Nanobody edits against ribonuclease P protein component 2

A phenylalanine on a helix of ribonuclease P protein component 2 offers a binder a broad aromatic surface. Nearby, another helical stretch of this target mixes nonpolar side chains with charged ones. Here a series of nanobody variants is compared against that site. Every structure is computed, and every effect reflects a prediction of the interface rather than a measurement.

The target sequence: MKALKPTMREKKRYLLVEGNDLRKNVEKAILDFIGVLGFSKIGLEWIKEDKNSAVISVNREMIDSVRASLCIWPKKMEVKMVSGTLKGLRTKVHKI

The starting nanobody: QVQLQESGGGLVQAGGSLRLSCAASGSTSSIAVMGWYRQAPGKEREFVAAIFPNGNPNYRDSVKGRFTISRDNAKNTVYLQMNSLKPEDTAVYYCAAVTFEGGRATKYWGQGTQVTVSS

The two are predicted to dock like this:
């Protein structure tokens, strides 16, 4: 029986992001801050998109870079919640 | 609360060099990243360089190879060594910091320092 590869466990972080025009601004903010090579390490996936909010996933090791990128971007964006699982993200939202 | 103070700006001829400094004070233990942005008249503020606590830097493509960001953790200070300066580098340079506290990221800006590169 082979052990699971370490890279498959707890490797993603899920972010609830609020702001306008998120599809465009999130990607631009990350590209500007980290560059093209750094962007390829992000593992950005769009899980859910609404008009003024979205849930994205990124690789765990890139979470600080992503949070900083979105915070400093001239168009306002706010990371409201971060979780290691989608379930955990939903639980934290309902607690408020 | 974090306060940022830039210094080292000035007038320099094209091809010259300047070194900018940014000292952070206040609640500095929560700073996750520090960096430099710049703004030329009539333009949006744009990213120049950033450095993370582990010493990893990131640069705007147009400054790679000419600018070097570094940090002195003991002094809570970041530096931007700017070499081979061009007139298009003329701008007010702002120090920036982002803190991570209570699940939130908060940004702080300095007052800015003018860099003017004459042709």
């Amino acid at each position: 029986m082979k052990a699971l590869k370490p890279t498959m466990r707890e490797k993603k972080r899920y972010l609830l992001v609020e702001g306008n025009d998120l599809r465009k601004n999130v990607e631009k903010a990350i590209l500007d801050f980290i560059g093209v090579l750094g962007f390829s390490k992000i593992g950005l996936e769009w899980i859910k998109e609404d008009k003024n909010s979205a849930v994205i996933s990124v690789n765990r090791e890139m979470i600080d870079s992503v949070r900083a990128s979105l915070c400093i971007w001239p168009k306002k964006m706010e990371v409201k919640m971060v979780s290691g699982t989608l379930k955990g993200l939903r639980t934290k939202v309902h607690k408020i | 609360q974090v306060q940022l103070q830039e210094s080292g700006g000035g007038l320099v001829q094209a091809g010259g060099s300047l070194r900018l400094s940014c000292a952070a004070s206040g609640s500095t233990s929560s700073i996750a990243v520090m960096g430099w942005y710049r703004q030329a008249p009539g333009k949006e503020r744009e990213f120049v360089a950033a450095i993370f606590p582990n010493g990893n830097p990131n640069y705007r493509d147009s400054v790679k190879g000419r600018f070097t960001i570094s940090r002195d953790n003991a002094k809570n200070t970041v530096y931007l060594q700017m070499n081979s300066l061009k007139p298009e580098d003329t701008a007010v340079y702002y120090c920036a910091a982002v803190t991570f506290e209570g699940g939130r990221a908060t940004k702080y800006w300095g007052q800015g320092t003018q860099v003017t590169v004459s042709s």

Residues are numbered sequentially along each chain, with no antibody numbering scheme. At the start, the binder's V33, F47, A50 and F52 surround target F33. Its CDR3 loop lies along target D64 to I72, and framework residues Y37 and W109 also meet target I72. Each candidate is built from, and compared with, the best design so far, called the parent sequence.

Here's what T106I does to this binder: it leaves predicted affinity about the same. The CDR3 threonine only grazes target C71, and isoleucine finds no lasting partner. Binder Y37 and F52 pick up contacts with target P74 and I34, respectively, without evident benefit. The parent sequence keeps T106.

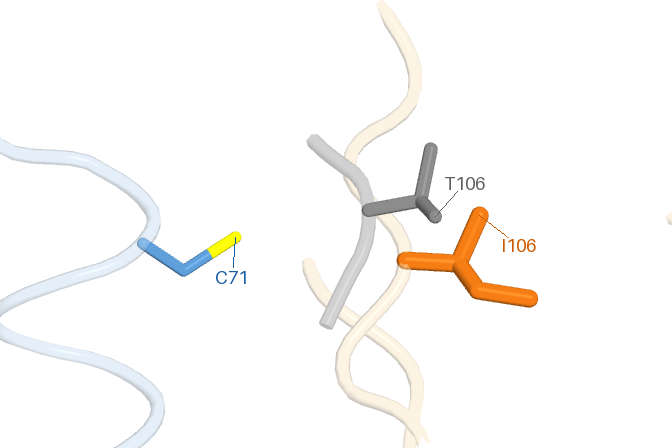
T106I beside target C71, with the old side chain in gray, the new one in orange and the target in blue. Only one of the repeated predictions is pictured each time, with dashes for its possible hydrogen bonds; some don't hold up in repeat predictions, and the text doesn't count them.

What P53N does, basically, is boost predicted binding. Neither residue at this CDR2 position keeps contact with the target, though binder F100 now reaches target A68. Replacing a rigid proline may let the loop settle differently, but the contacts offer no direct explanation. N53 joins the parent sequence.

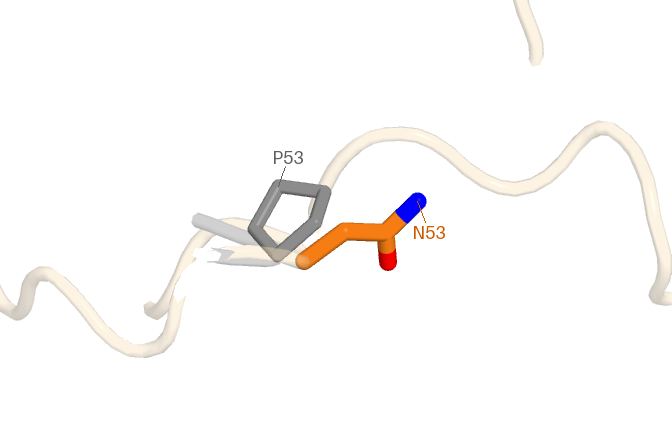
P53N, with no target residue close enough to draw.

Carrying A32W/V33A, the binder is predicted to bind better than the parent sequence. In CDR1, A32 has no steady contact, whereas tryptophan spreads against target D64, S65 and A68. Binder position 33 still meets target F33 as alanine. The added ring surface plausibly outweighs the contacts lost between binder F52 and target S65 and between binder V98 and target C71, although this candidate cannot separate the edits. Both are carried forward.

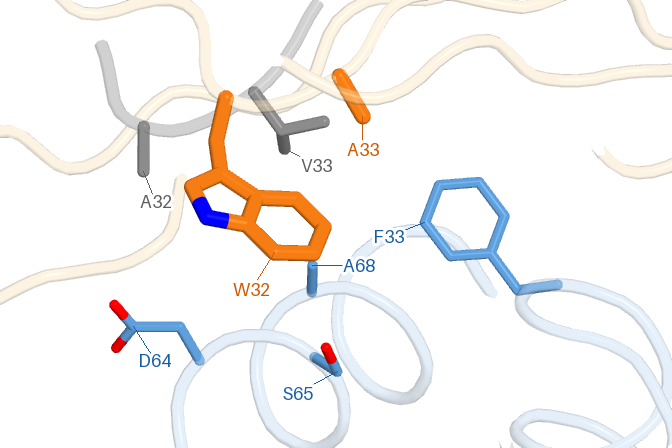
A32W/V33A with target F33, D64, S65 and A68.

Predicted binding after N58F is far worse than that of the parent sequence. There, this CDR2 asparagine hydrogen bonds to the backbone of target D32 and F33 and rests against I34. A phenyl ring cannot make those bonds, and the candidate has no reliable modelled placement. N58 stays.

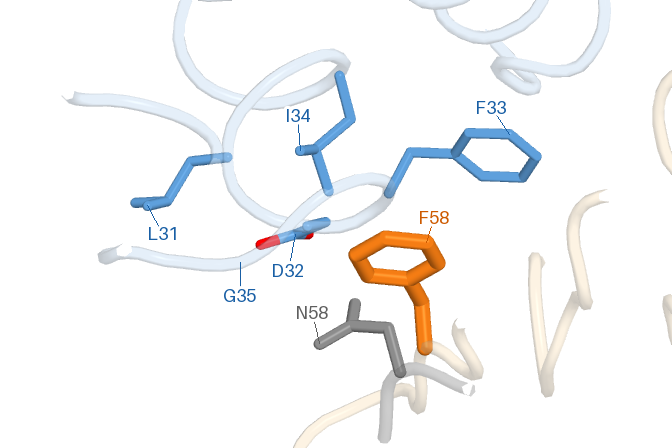
N58F with target L31, D32, F33, I34 and G35.

The verdict on N58Q is sharply reduced binding in the prediction. Glutamine keeps the amide but adds a carbon to its reach, which may put it out of register with the target backbone. That is an inference, since no trustworthy pose emerges. The edit is dropped.

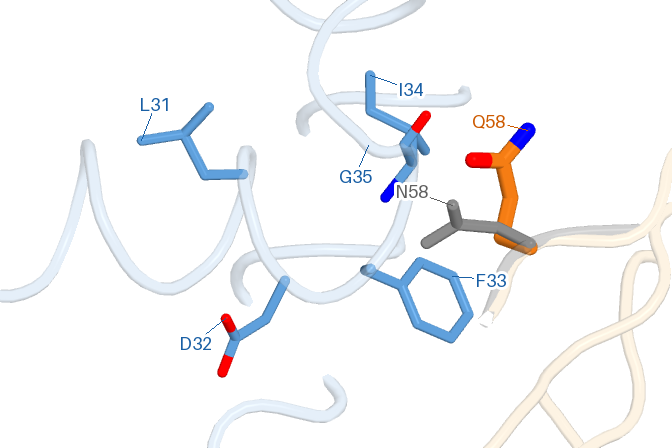
N58Q laid onto the parent's pose, with target L31 through G35.

Summary for K107M: a large predicted setback. The parent's CDR3 lysine lies against target C71 and I72 and hydrogen bonds to the backbone of C71 and W73. Methionine offers a similarly long chain without the charged amino tip, suggesting that the tip matters. Its own contacts are too uncertain to read, and K107 remains.

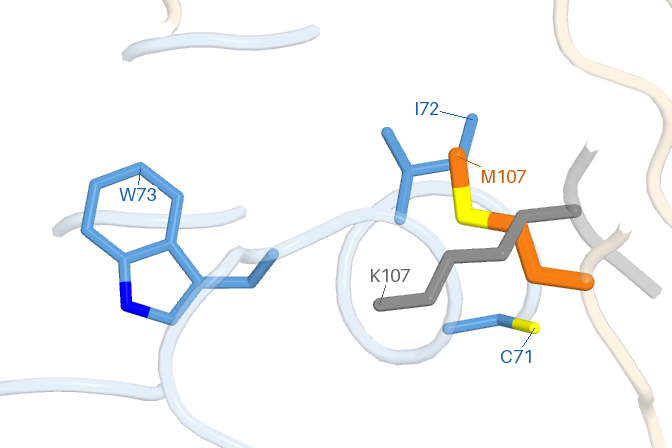
K107M with target C71, I72 and W73.

Here's what N58S/A96T does: it greatly lowers predicted affinity. Serine may be too short to reproduce the asparagine's backbone bonds, while threonine adds bulk at a CDR3 position that only brushes target I72. With no dependable model of the complex, the blame cannot be divided. Neither edit is kept.

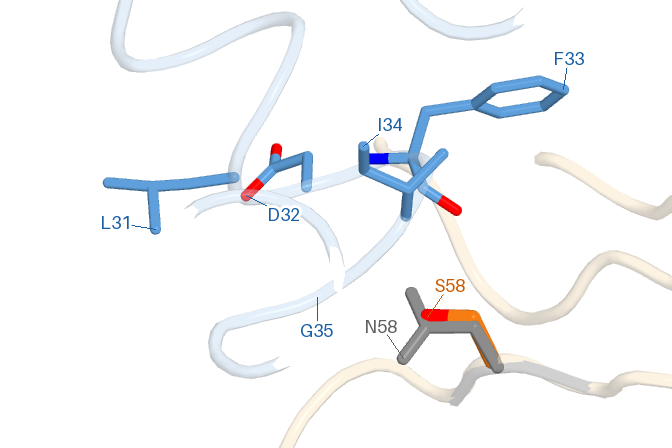
N58S laid onto the parent's pose, with target L31 through G35.

What W32K does is reduce predicted binding. Lysine might seem a natural partner for target D64, yet it makes no steady contact where tryptophan covers target D64, S65 and A68. Binder N58 also loses its bond to target F33, and binder W109 leaves target I72. This supports a packing role for the tryptophan, which stays.

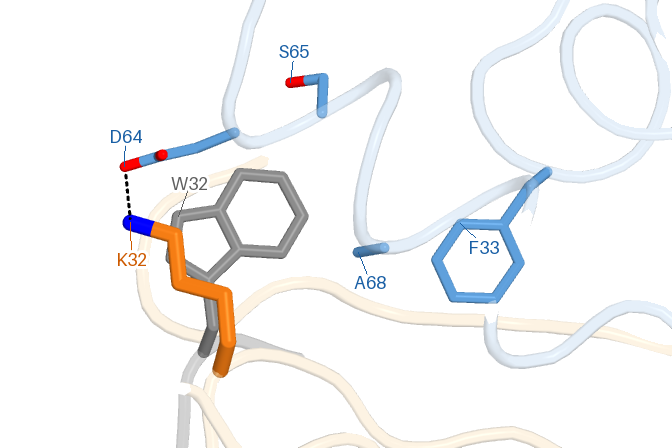
W32K with target F33, D64, S65 and A68.

Carrying N58V, the binder is expected to bind far worse than the parent sequence. Valine is close to asparagine in size, but it is nonpolar and its side chain has no hydrogen bond to offer the target backbone. That likely matters, though the binder cannot be placed with confidence. The parent sequence is unchanged.

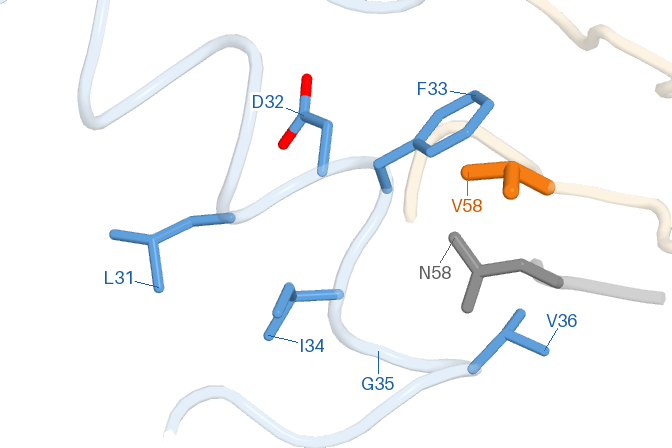
N58V with target L31 through V36.

Computed binding after N58M/V98Y falls far below that of the parent sequence. Methionine removes the CDR2 amide, and tyrosine puts a large ring where the CDR3 valine fits against target A68 and I72. Lost bonds, crowding or both could be responsible, and the pose is too uncertain to tell. Both edits are set aside.

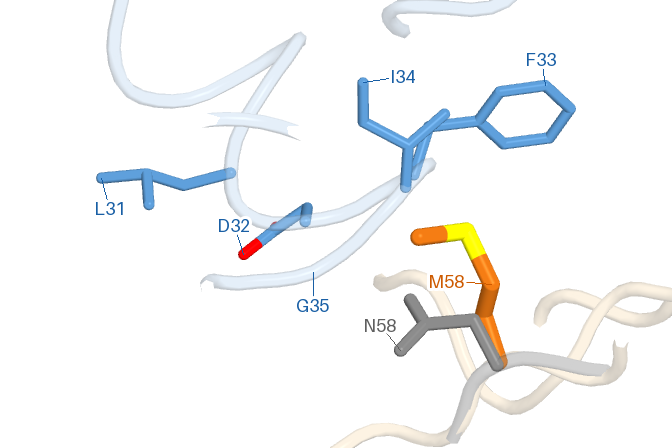
N58M laid onto the parent's pose, with target L31 through G35.

The verdict on F100I is greatly improved predicted binding. In CDR3, isoleucine keeps the phenylalanine's contacts with target D64 and R67 but gives up A68. Binder A105 now touches target R67, while a salt bridge between binder E44 and target K75 disappears. The smaller, branched side chain may let the loop sit more snugly against the helix. I100 enters the parent sequence.

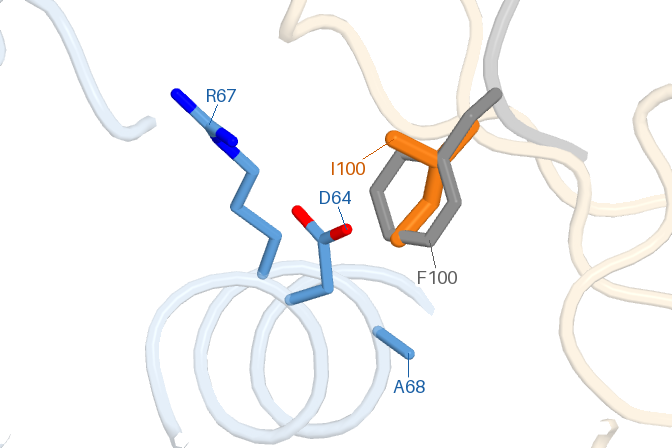
F100I with target D64, R67 and A68.

Summary for N58P/A105V: a severe setback in predicted binding. Proline cannot donate the asparagine's hydrogen bonds and constrains the binder's backbone. In CDR3, valine may crowd the spot where alanine meets target R67 and C71. No convincing pose is available to distinguish these causes, and neither edit goes forward.

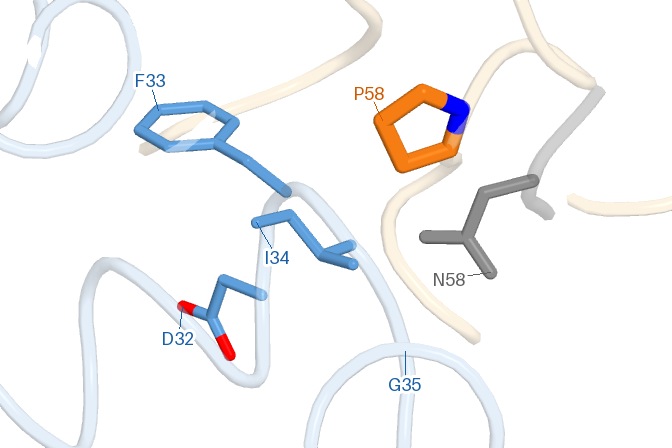
N58P with target D32, F33, I34 and G35.

Here's what A33G does to this binder: it lowers predicted affinity steeply. Without its methyl group, this CDR1 residue hardly reaches target F33. Binder N58 trades its backbone bond with target F33 for one with L31, and binder W109 loses target I72. New contacts with target P74 and K75 apparently do not compensate. Lost packing and a looser loop may both contribute, and A33 is retained.

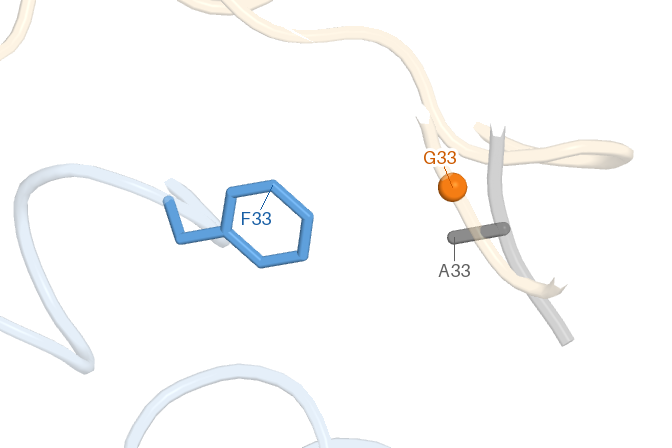
A33G with target F33.

What A50G/F52D does is cut predicted binding heavily. In the parent, both CDR2 residues press against target F33, and F52 also meets target I34. Neither replacement holds a contact, though binder V98 regains target C71. Glycine and a charged aspartate seem poor cover for this nonpolar patch, but their separate effects are unknown. The pair is dropped.

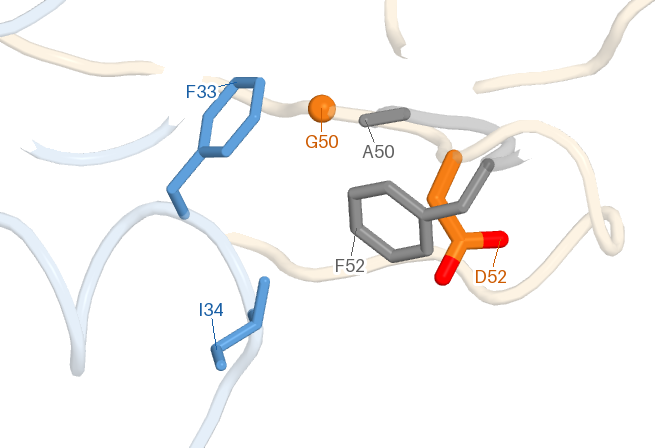
A50G/F52D with target F33 and I34.

Carrying T28I/I100F, the binder is modelled to bind far worse than the parent sequence. CDR1 position 28 has no steady target contact either way. Phenylalanine at binder position 100 recovers target A68, while binder A105 loses target R67. Since this reverses the favorable F100I edit, it is the likelier cause, although T28I is not tested alone. The parent sequence stands.

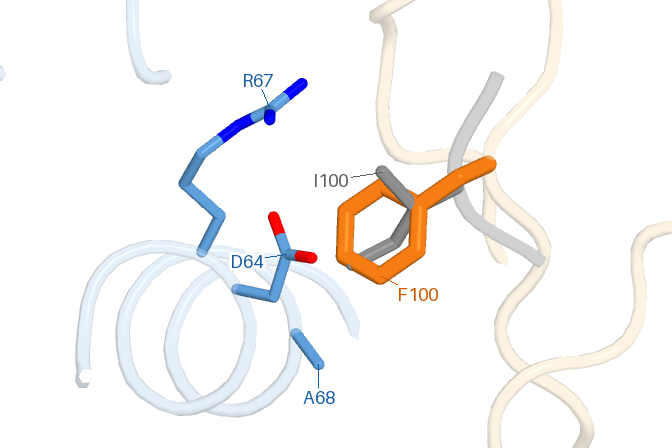
I100F with target D64, R67 and A68.

Predicted binding after N58A is far weaker than that of the parent sequence. Alanine touches target D32 and F33 without the asparagine's hydrogen bonds, and the whole binder shifts. Its Y37, F47 and F52 find new contacts, but its A33 leaves target F33, and its K107 and W109 leave target I72. This suggests that the asparagine helps fix the binder's orientation. The edit is not kept.

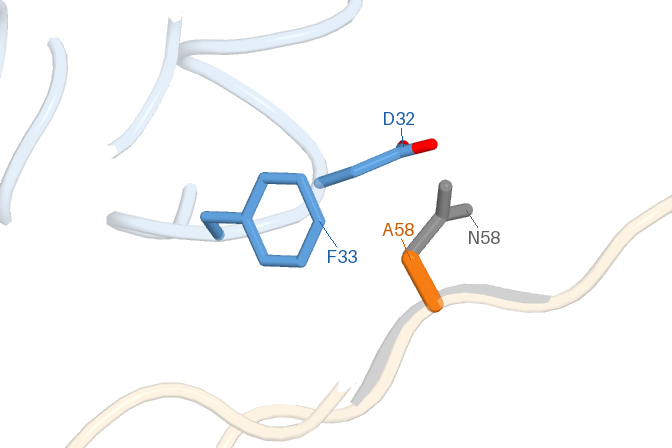
N58A with target D32 and F33, the parent laid onto the candidate's pose.

The best design of the series carries A32W/V33A/P53N/F100I. Its modelled interface is confident, and it is predicted to bind far better than the start.

Its sequence: QVQLQESGGGLVQAGGSLRLSCAASGSTSSIWAMGWYRQAPGKEREFVAAIFNNGNPNYRDSVKGRFTISRDNAKNTVYLQMNSLKPEDTAVYYCAAVTIEGGRATKYWGQGTQVTVSS

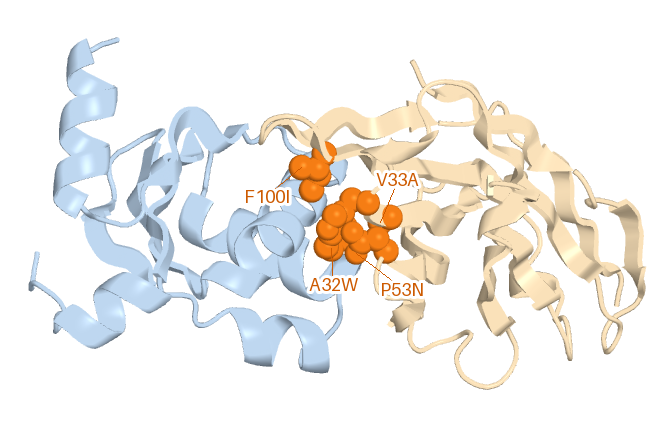
The final complex, with the target in pale blue, the binder in pale orange and side chains that differ from the start as orange spheres.

For this target, the predictions favor nonpolar cover around target F33, supplied by binder A33, F47, A50 and F52. Beside it, they favor asparagine at binder position 58, bonded to the target backbone. Every candidate that replaces it fares far worse, even with glutamine. Binder position 53 does better as asparagine than as proline, for reasons the contacts leave open.

Along the target helix from D64 to I72, the predictions favor a broad tryptophan at binder position 32, isoleucine over phenylalanine at 100, and lysine over methionine at 107. Binder V98, A105, Y37 and W109 complete the packing, and the backbone of binder G103 bonds to target R67. Larger residues at 98 and 105 appear only alongside edits to N58, so their cost is unresolved. The changes to avoid are those that remove the N58 amide or the K107 amino group, swap the W32 ring for lysine, or thin the packing around target F33.